# Minibinder substitutions against a Micromonospora terpene synthase

The target is a terpene synthase from Micromonospora.

Target sequence: MEGVRLLTDLISWLFVMDDACDEDGLGTDPGRLAPAIGALLDVLDQCGDPAARPPTEAGPLGAALHDLCRRTRAQGRSALLLRFVSQLREYLLALLWEATNRERQRVPGVTEYVQLRRHIGGVHPCLTLTDLASGRPPGPTRRADPALTALDLLAVDLICWCNDLFSYGKESRADPDAHNLVTVIAQEGGLDEADALRAAADRFNRGLAAYLDAEEALLASGDDGLHEPLASRRNWVRATYDWSVMAARYA

Starting binder sequence: MEEIREQMREFVELAEEIFEKEIENGDYTAAFTESLKIGKEKGFPPKIYFFATIIVLSFLDYDDDFDVV

The predicted pose of the binder on its target:
């Protein structure tokens, strides 16, 4: 119950942060964005300490972020808390990374974009709080296993790439300079739109095949503690795809 | 901030009811359609009802085989 509420509130926070970046070009202006990010990083450095007060400069977003960290800390899972805080730090720094590319009108190559998209999507902390909500998150030793890390990267990629694929037409019409997996592939390869869409879809399909192989290998390990974390990641990926298909039909 | 949190929390509760009911009936399409319909009727931004659905489905028995794209 608290875990689901905490995940819900995190996603709400991410929406407000995203909206704030869209206001007055803030998300394309690293000079204006950097002080705001710095104040939020100070909040993350407090690591949810109930005795700490977020800096005034962090504003309502900072107060809400502190509340999320404090409530996460209260669950008594210190390794998970540190992972959560670290993933949010990566998200905030990725906003500056994107702002610099946008200010310079620089379209990143595919390799750079895939890394940037992993962080700016905000999915990693969502999966961490999903694990917390289940009541049996993977322990520190299992979190350090490269196989579980690789599966998480694939899950995040699939969720983000699916979003890019299904939103491409709308995004390219609304903001031709917006970065999207299809656009980045087209630019790097000198491809027309149809070929870039096919290449992006092919990348998604190969990623899905790799995800299913990684999942099968982890399940074959016989570790019962993996069943719930793996099921939730599959559900995140599946729900993202199913919703995207349904939203396209219903529109 | 408070408006968006309230909208998200509200729709998560609605989605829990919709999907638990329709999953018992085995009709995921009806559940998605009802969720989209209610979200549009309430005037919520699409991202609200999209992510509320994902939160709910991440904890439910989602027993259909995963189709390859």
């Amino acid at each position: 119950m608290e875990g689901v509420r905490l995940l819900t509130d995190l996603i709400s926070w991410l929406f407000v942060m995203d909206d704030a970046c869209d206001e007055d070009g803030l998300g394309t202006d690293p000079g204006r964005l950097a002080p705001a990010i710095g104040a939020l990083l100070d909040v993350l450095d407090q690591c949810g300490d109930p005795a700490a007060r977020p800096p005034t400069e962090a504003g309502p977003l900072g107060a809400a972020l502190h509340d999320l960290c404090r409530r996460t800390r209260a669950q008594g899972r210190s390794a998970l808390l540190l992972r959560f805080v670290s993933q949010l730090r990566e998200y905030l720094l990725a906003l500056l990374w994107e702002a610099t590319n946008r200010e310079r009108q620089r379209v990143p190559g595919v390799t750079e974009y895939v890394q940037l998209r992993r962080h700016i999507g905000g999915v990693h902390p969502c999966l961490t709080l999903t694990d917390l909500a289940s009541g049996r998150p993977p322990g520190p030793t299992r979190r350090a296993d490269p196989a579980l890390t690789a599966l998480d990267l694939l899950a995040v990629d699939l969720i983000c790439w699916c979003n890019d694929l299904f939103s491409y037409g709308k995004e390219s019409r609304a903001d031709p300079d917006a970065h999207n997996l299809v656009t980045v592939i087209a630019q790097e390869g000198g491809l027309d739109e149809a070929d870039a869409l096919r290449a992006a879809a092919d990348r998604f399909n190969r990623g899905l095949a790799a995800y299913l192989d990684a999942e099968e290998a982890l399940l074959a390990s016989g570790d019962d503690g993996l069943h719930e974390p793996l099921a939730s990641r599959r559900n995140w990926v599946r729900a993202t795809y199913d919703w995207s298909v349904m939203a396209a039909r219903y529109a | 901030m408070e408006e968006i949190r309230e909208q998200m929390r509200e729709f998560v509760e609605l989605a829990e009811e919709i999907f638990e009911k329709e999953i018992e009936n085995g009709d995921y399409t009806a559940a998605f359609t009802e969720s989209l319909k209610i979200g549009k009727e309430k005037g919520f931004p699409p991202k609200i009802y999209f992510f509320a659905t994902i939160i709910v489905l991440s904890f439910l028995d989602y027993d259909d085989d995963f189709d390859v794209v």

All structures and changes in binding described here are computed, and none has been confirmed by measurement.

## 1. I55L and Y62F

The binder's Ile55 rests against the target's Leu7, Thr8 and Ile11, while its Tyr62 touches Asn235, Arg238 and Ala239 and hydrogen-bonds to Asp242. The I55L/Y62F mutant is predicted to lose affinity, so the starting design remains the running best. Leu55 keeps the same neighbors, but Phe62 retains only Asn235. Losing the hydroxyl that bonds to Asp242 is a plausible cause, though the substitutions are not separated.

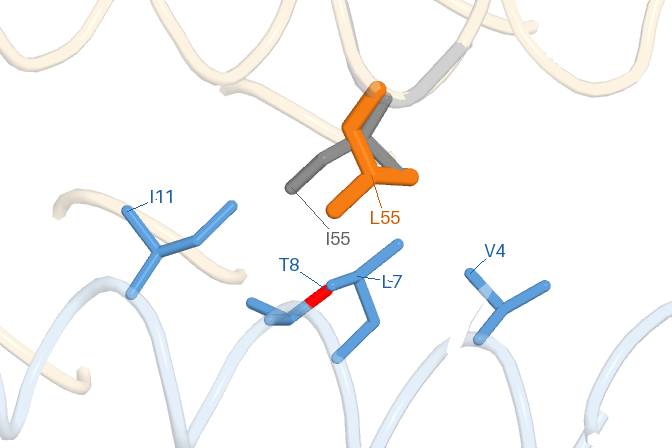
I55L beside the target's Leu7, Thr8 and Ile11, with the old side chain gray, the new one orange and target residues blue. Only one of the repeated predictions is pictured each time, with dashes for its possible hydrogen bonds; a bond that most other predictions lack is treated as absent in the text.

## 2. M1F and K47F

Binder Met1 touches the target's Trp13, Val16 and Ala64, and Lys47 lies along Phe15 and forms a salt bridge with Asp19. The thing to know about M1F with K47F is that it greatly weakens the predicted interaction, and it is dropped. The mutant cannot be placed reliably on the target, so there are no new contacts to interpret. Phenylalanine cannot form the salt bridge, which may contribute.

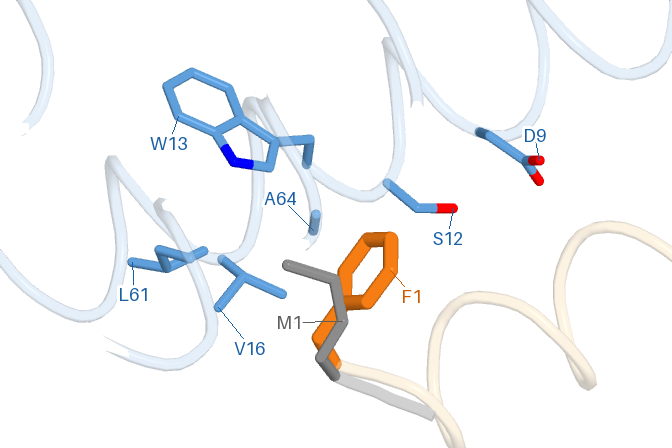
M1F with target residues Trp13, Val16 and Ala64.

## 3. F32W and Y49F

The binder's Phe32, on helix 2, sits against the target's Asp242, Trp243 and Met246, and Tyr49, on helix 3, also meets Trp243. F32W with Y49F is worth a look, because it impairs modelled binding; neither is kept. Both new rings keep the old partners, but binder Met8 loses the target's Ile11 and Phe15. The larger indole may shift the helices, although the local contacts do not explain the loss.

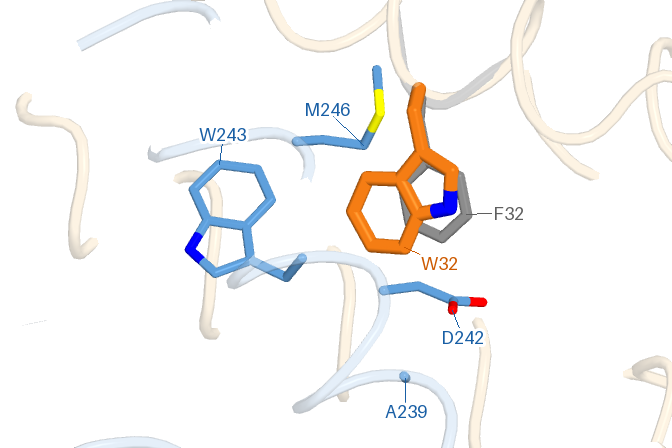
F32W with target residues Asp242, Trp243 and Met246.

## 4. T33E and F51M

Binder Thr33 only grazes the target's Tyr250, and Phe51 contacts Ile11 and Phe15. Should the binder carry T33E and F51M, its affinity is expected to rise sharply, and this mutant becomes the running best. Glu33 reaches the target's Met246 and Tyr250, hydrogen-bonding to the latter. Met51 keeps the old partners and adds Trp236, probably because a flexible chain fits between these hydrophobic residues better than a rigid ring. Either substitution could account for the gain.

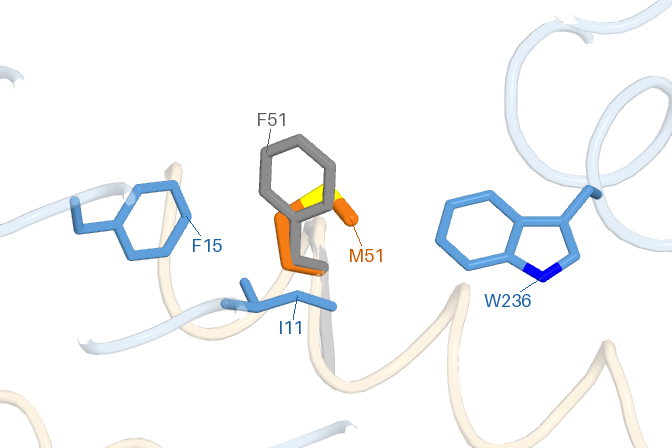
F51M with target residues Ile11, Phe15 and Trp236.

## 5. R9Y and F50Q

The binder's Arg9 forms a salt bridge with the target's Asp9 but sits near the like charges of target Arg5 and Arg71. Binder Phe50 touches Thr240 and Trp243. The R9Y/F50Q mutant gains predicted affinity and takes over as the running best. Tyr9 lies against target Arg5, Thr8 and Asp9, hydrogen-bonding to Asp9 and the Arg5 backbone. Gln50 keeps Trp243 and bonds to Asn163. Relief of charge repulsion and the new hydrogen bonds may both help.

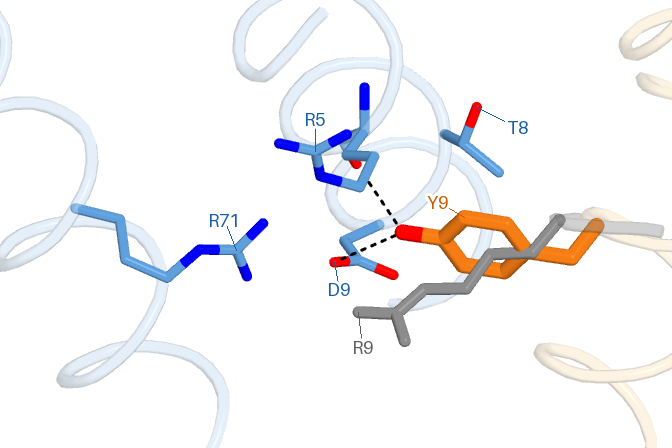
R9Y with target residues Arg5, Thr8, Asp9 and Arg71.

## 6. K47L and D64E

Binder Lys47 pairs with the target's Asp19, and Asp64, in the C-terminal loop, pairs with Arg234. The thing to know about K47L with D64E is that it weakens the computed interaction, leaving the running best unchanged. Leu47 still touches Phe15 but has no charge for Asp19. Glu64 moves its salt bridge to Arg238 and approaches the acidic Asp242. Both changes plausibly worsen the charge match.

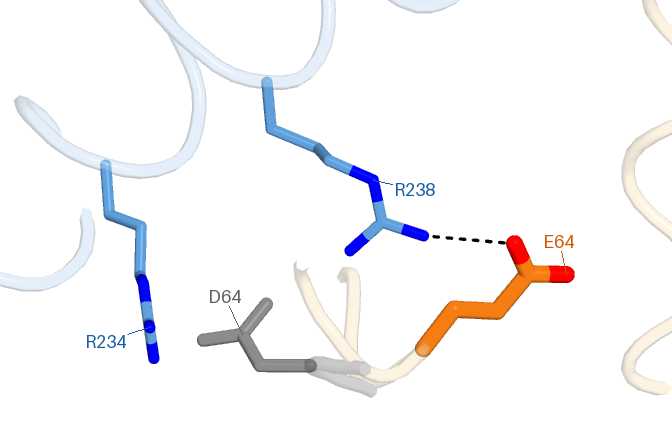
D64E with target residues Arg234 and Arg238.

## 7. Y9E and F32P

Binder Tyr9 hydrogen-bonds to the target's Arg5 and Asp9, and Phe32 covers Asp242, Trp243 and Met246. Y9E with F32P is worth a look, because it severely impairs predicted binding, and it is discarded. Glu9 loses the hydrogen bonds and faces the like charge of target Asp9, while Pro32 hardly reaches Trp243 or Met246. Proline removes a broad hydrophobic surface and may also distort helix 2, making it a likely contributor.

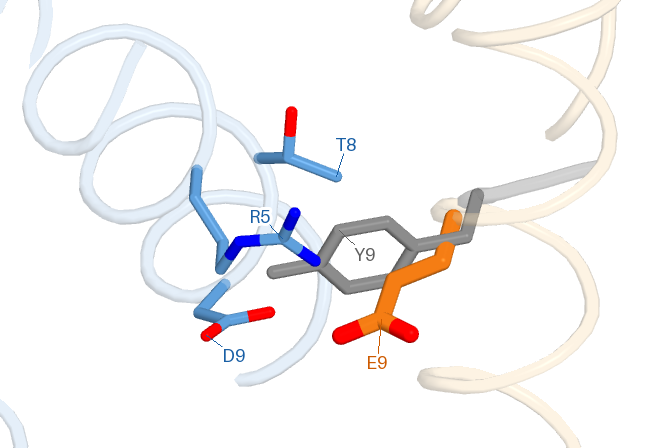
Y9E with target residues Arg5, Thr8 and Asp9.

## 8. I4E and K47E

The binder's Ile4, on helix 1, nestles against the target's Ser12, Phe15 and Val16, and Lys47 pairs with Asp19. Should the binder carry I4E and K47E, its modelled affinity will fall steeply, so the running best stands. Glu4 gives up the isoleucine's contacts and lies near Asp19, and Glu47 keeps Phe15 without the salt bridge. This hydrophobic patch with an acidic edge appears poorly suited to carboxylates.

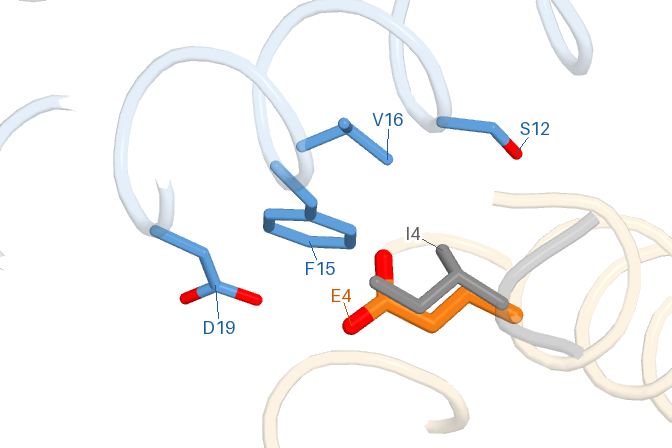
I4E with target residues Ser12, Phe15, Val16 and Asp19.

## 9. I54V and D65E

Binder Ile54 contacts the target's Trp236, Ala239 and Thr240, whereas Asp65 just brushes Arg238. The I54V/D65E mutant roughly keeps its predicted affinity and is not carried forward. Val54 holds Trp236 and Ala239 but loses Thr240, and Glu65 finds no stable partner. The Thr240 contact seems dispensable, as does the link between binder Glu33 and target Tyr250, which also disappears.

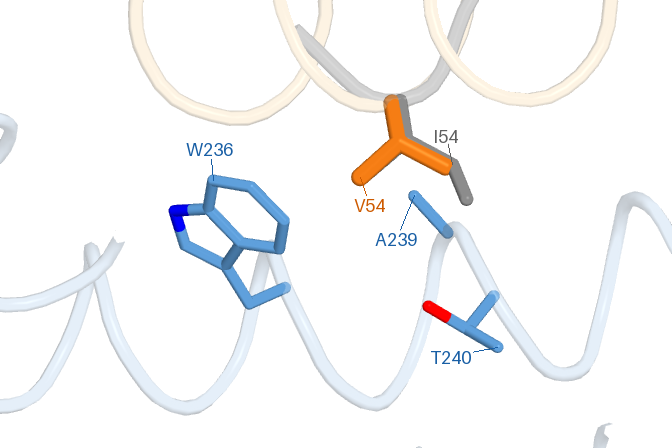
I54V with target residues Trp236, Ala239 and Thr240.

## 10. R5E and K40L

In the running best, binder Arg5 forms a salt bridge with the target's Asp9, and Lys40 hydrogen-bonds to the backbone of Tyr250. The thing to know about R5E with K40L is that it is expected to weaken the interaction, and it is set aside. Glu5 only skims the target's Ser12, and Leu40 scarcely meets Tyr250. Each gives up a polar interaction with little in return, which probably explains the decline.

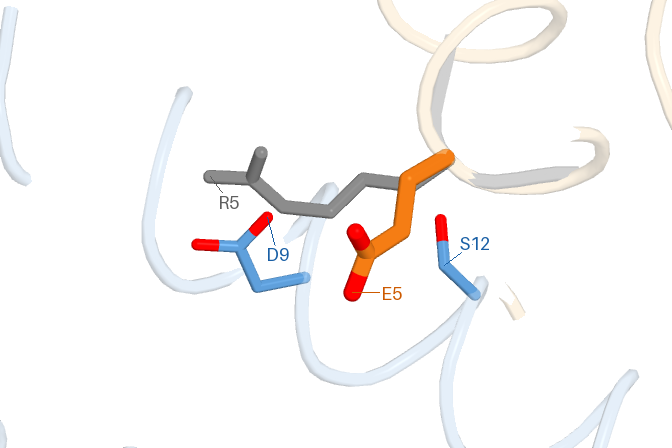
R5E with target residues Asp9 and Ser12.

## 11. M1L and E33Q

Binder Met1 now touches the target's Val16, Pro60 and Leu61, and Glu33 hydrogen-bonds to Tyr250. M1L with E33Q is worth a look, because it impairs computed binding; the running best stays. Gln33 preserves the Tyr250 contacts, while Leu1 trades Pro60 and Leu61 for Ser12. Binder Ile4 and Tyr9 also lose contacts, suggesting that the shorter, branched leucine unsettles helix 1, though the lost charge at position 33 could matter too.

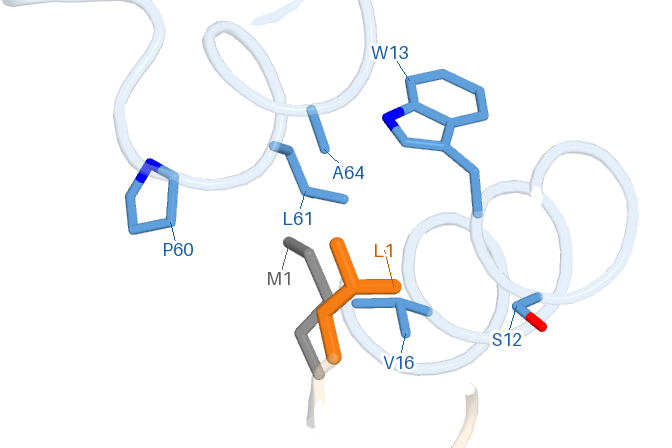
M1L with target residues Ser12, Val16, Pro60 and Leu61.

## 12. Y49F and D63Q

The binder's Tyr49 leans on the target's Trp243, and Asp63 makes a backbone hydrogen bond with Arg238. Should the binder carry Y49F and D63Q, its predicted affinity will drop a long way, so neither is adopted. Phe49 and Gln63 make only faint contact, and binder Lys47 loses its salt bridge to target Asp19. Removing an acid beside Arg238 may be costly, but Y49F also features in mutant 3 and cannot be excluded.

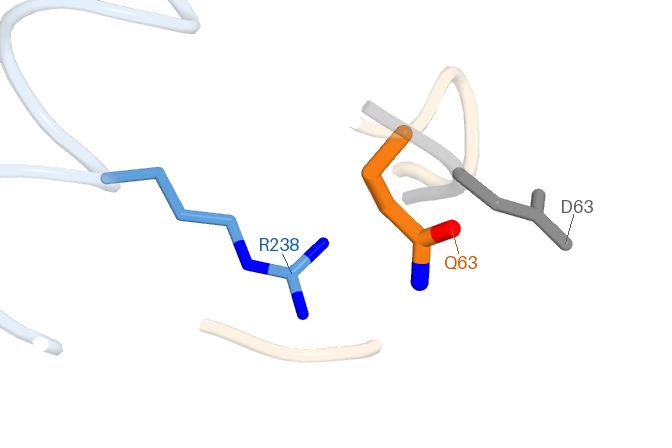
D63Q with target residue Arg238.

## 13. R5F and Y9E

Binder Arg5 and Tyr9 both engage the target's Asp9, through a salt bridge and a hydrogen bond respectively. The R5F/Y9E mutant keeps about the same modelled affinity and does not replace the running best. Phe5 spreads over target Asp9, Ser12 and Trp13, and Glu9 pairs with target Arg5 while remaining near Asp9. These new contacts may offset those lost. Since Y9E is tolerated here, F32P becomes the likelier cause in mutant 7.

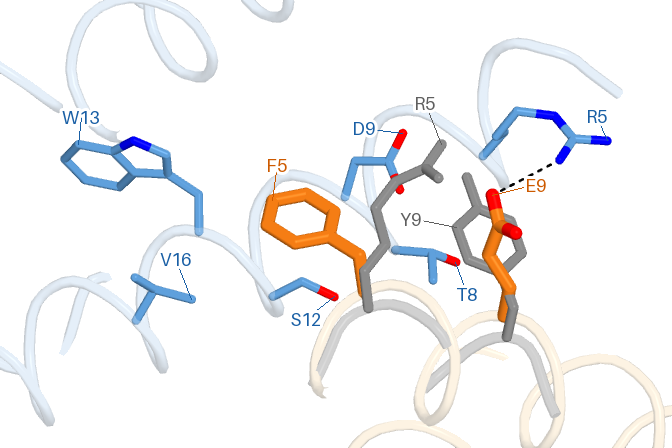
Y9E and R5F with target residues Arg5, Asp9, Ser12 and Trp13.

## 14. M8E and E33T

Binder Met8 lies against the target's Thr8, Ile11 and Phe15, and Glu33 contacts Tyr250. The thing to know about M8E with E33T is that it drastically weakens the predicted interaction, and it goes no further. Thr33 still hydrogen-bonds to Tyr250. Glu8 abandons the methionine's partners to bond with Ser12, and binder Ile4 loses Ser12, Phe15 and Val16. A charge in this hydrophobic patch probably dislodges the start of helix 1, although reverting position 33 may add to the loss.

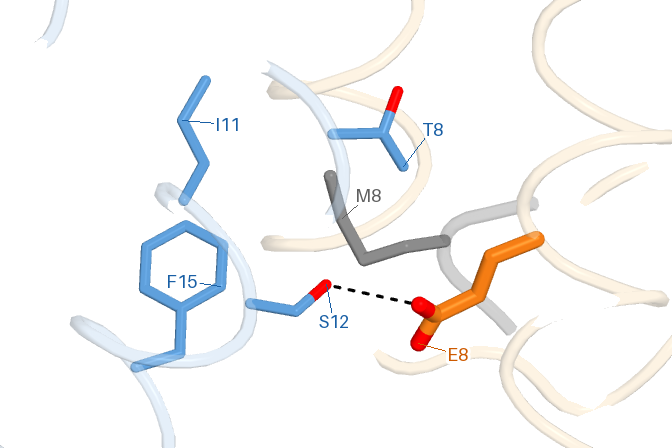
M8E with target residues Thr8, Ile11, Ser12 and Phe15.

## 15. I54A and L57M

The binder's Ile54 touches the target's Trp236, Ala239 and Thr240, while Leu57 touches Ala239 and makes a backbone hydrogen bond with Asn235. I54A with L57M is worth a look, because it hardly moves computed binding; the running best is retained. Ala54 keeps only Trp236, but Met57 preserves the hydrogen bond and extends across Asn235, Arg238 and Ala239. The longer side chain may compensate for the shorter one a helical turn away.

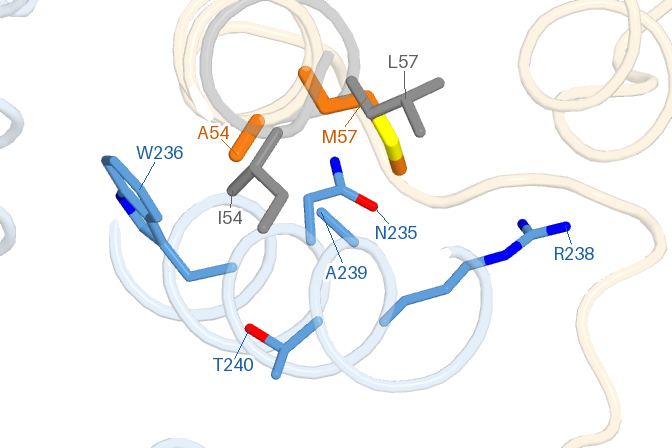
L57M and I54A with target residues Asn235, Trp236, Arg238 and Ala239.

## 16. F32E and L60I

Binder Phe32 covers the target's Asp242, Trp243 and Met246, and Leu60 makes a backbone hydrogen bond with Asn235. Should the binder carry F32E and L60I, its affinity is expected to fall heavily, and the mutant is rejected. Ile60 keeps the hydrogen bond, whereas Glu32 loses Trp243 and puts a negative charge beside Asp242. Repulsion and lost aromatic contact at position 32 are the likeliest explanation.

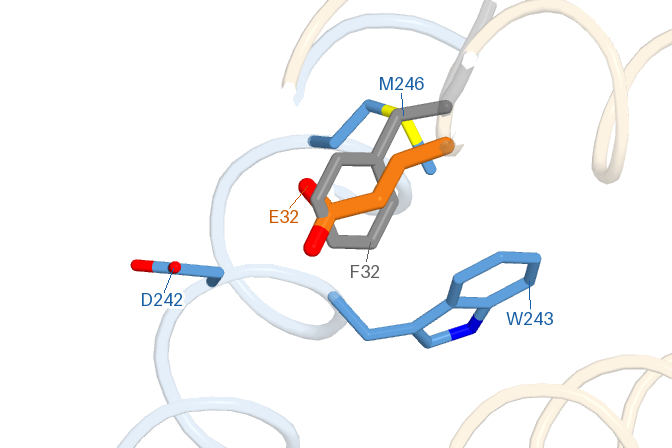
F32E with target residues Asp242, Trp243 and Met246.

## 17. V12F and L60A

Binder Val12 makes marginal contact with the target's Thr8, and Leu60 meets Asn235 through a backbone hydrogen bond. The V12F/L60A mutant roughly keeps its predicted affinity, so the running best is unchanged. Phe12 reaches the target's Val4 without evident benefit. Ala60 retains the bond to Asn235, suggesting that this position needs little from its side chain.

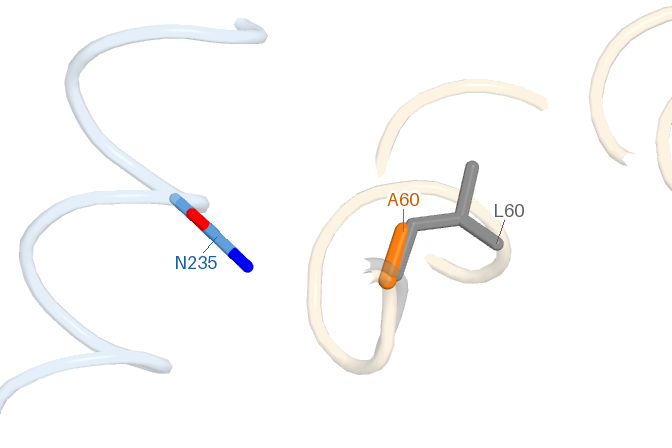
L60A with target residue Asn235.

## 18. Y49T and F59L

The binder's Tyr49 touches the target's Trp243, and Phe59, at the end of helix 3, contacts Val4, Leu7, Thr130 and Ala133. The thing to know about Y49T with F59L is that it strengthens the modelled interaction, making this the running best. Thr49 still meets Trp243, and Leu59 settles against Ala133 and Ser134. Binder Lys37 reaches Tyr250 as Glu33 lets go of it. Smaller side chains may let helix 3 sit more comfortably, but the contacts offer no clear explanation.

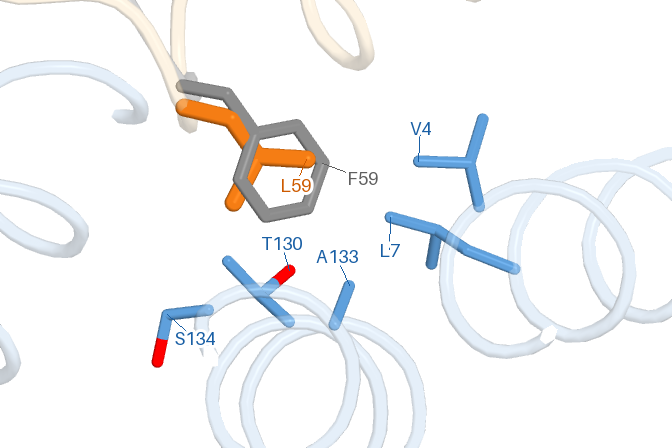
F59L with target residues Val4, Leu7, Thr130, Ala133 and Ser134.

## The final design

Mutant 18 is the best overall, with a confidently modelled interface and much stronger predicted binding than the starting design. It carries R9Y, T33E, Y49T, F50Q, F51M and F59L.

Final binder sequence: MEEIREQMYEFVELAEEIFEKEIENGDYTAAFEESLKIGKEKGFPPKITQMATIIVLSLLDYDDDFDVV

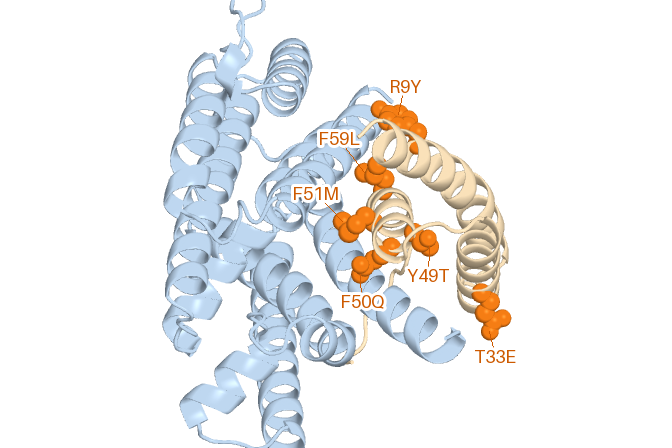
The final complex, with the target pale blue, the binder pale orange and side chains that differ from the start as orange spheres.

## What the predictions favor

Because substitutions come in pairs, preferences at single positions are inferences. The predictions favor hydrophobic cover for the target's Ile11, Phe15 and Val16, supplied by binder Met1, Ile4, Met8 and Met51, with Met51 also reaching Trp236. Around the target's Trp243 and Met246 they favor binder Phe32, as mutants with tryptophan, proline or glutamate there all fare worse. On helix 3, Thr49, Gln50 and Leu59 serve well in place of aromatic rings.

The favored polar partners are binder Lys47 for target Asp19, Tyr9 for Asp9, Gln50 for Asn163, Tyr62 for Asp242 and Asp63 for Arg238. Glu33 accompanies the largest gain, but its hydrogen bond to Tyr250 appears optional. Binder positions 12, 54, 60 and 65 look tolerant.

The predictions argue against acids at binder positions 4, 8 and 32, against proline at 32, and against giving up the positive charge at 47.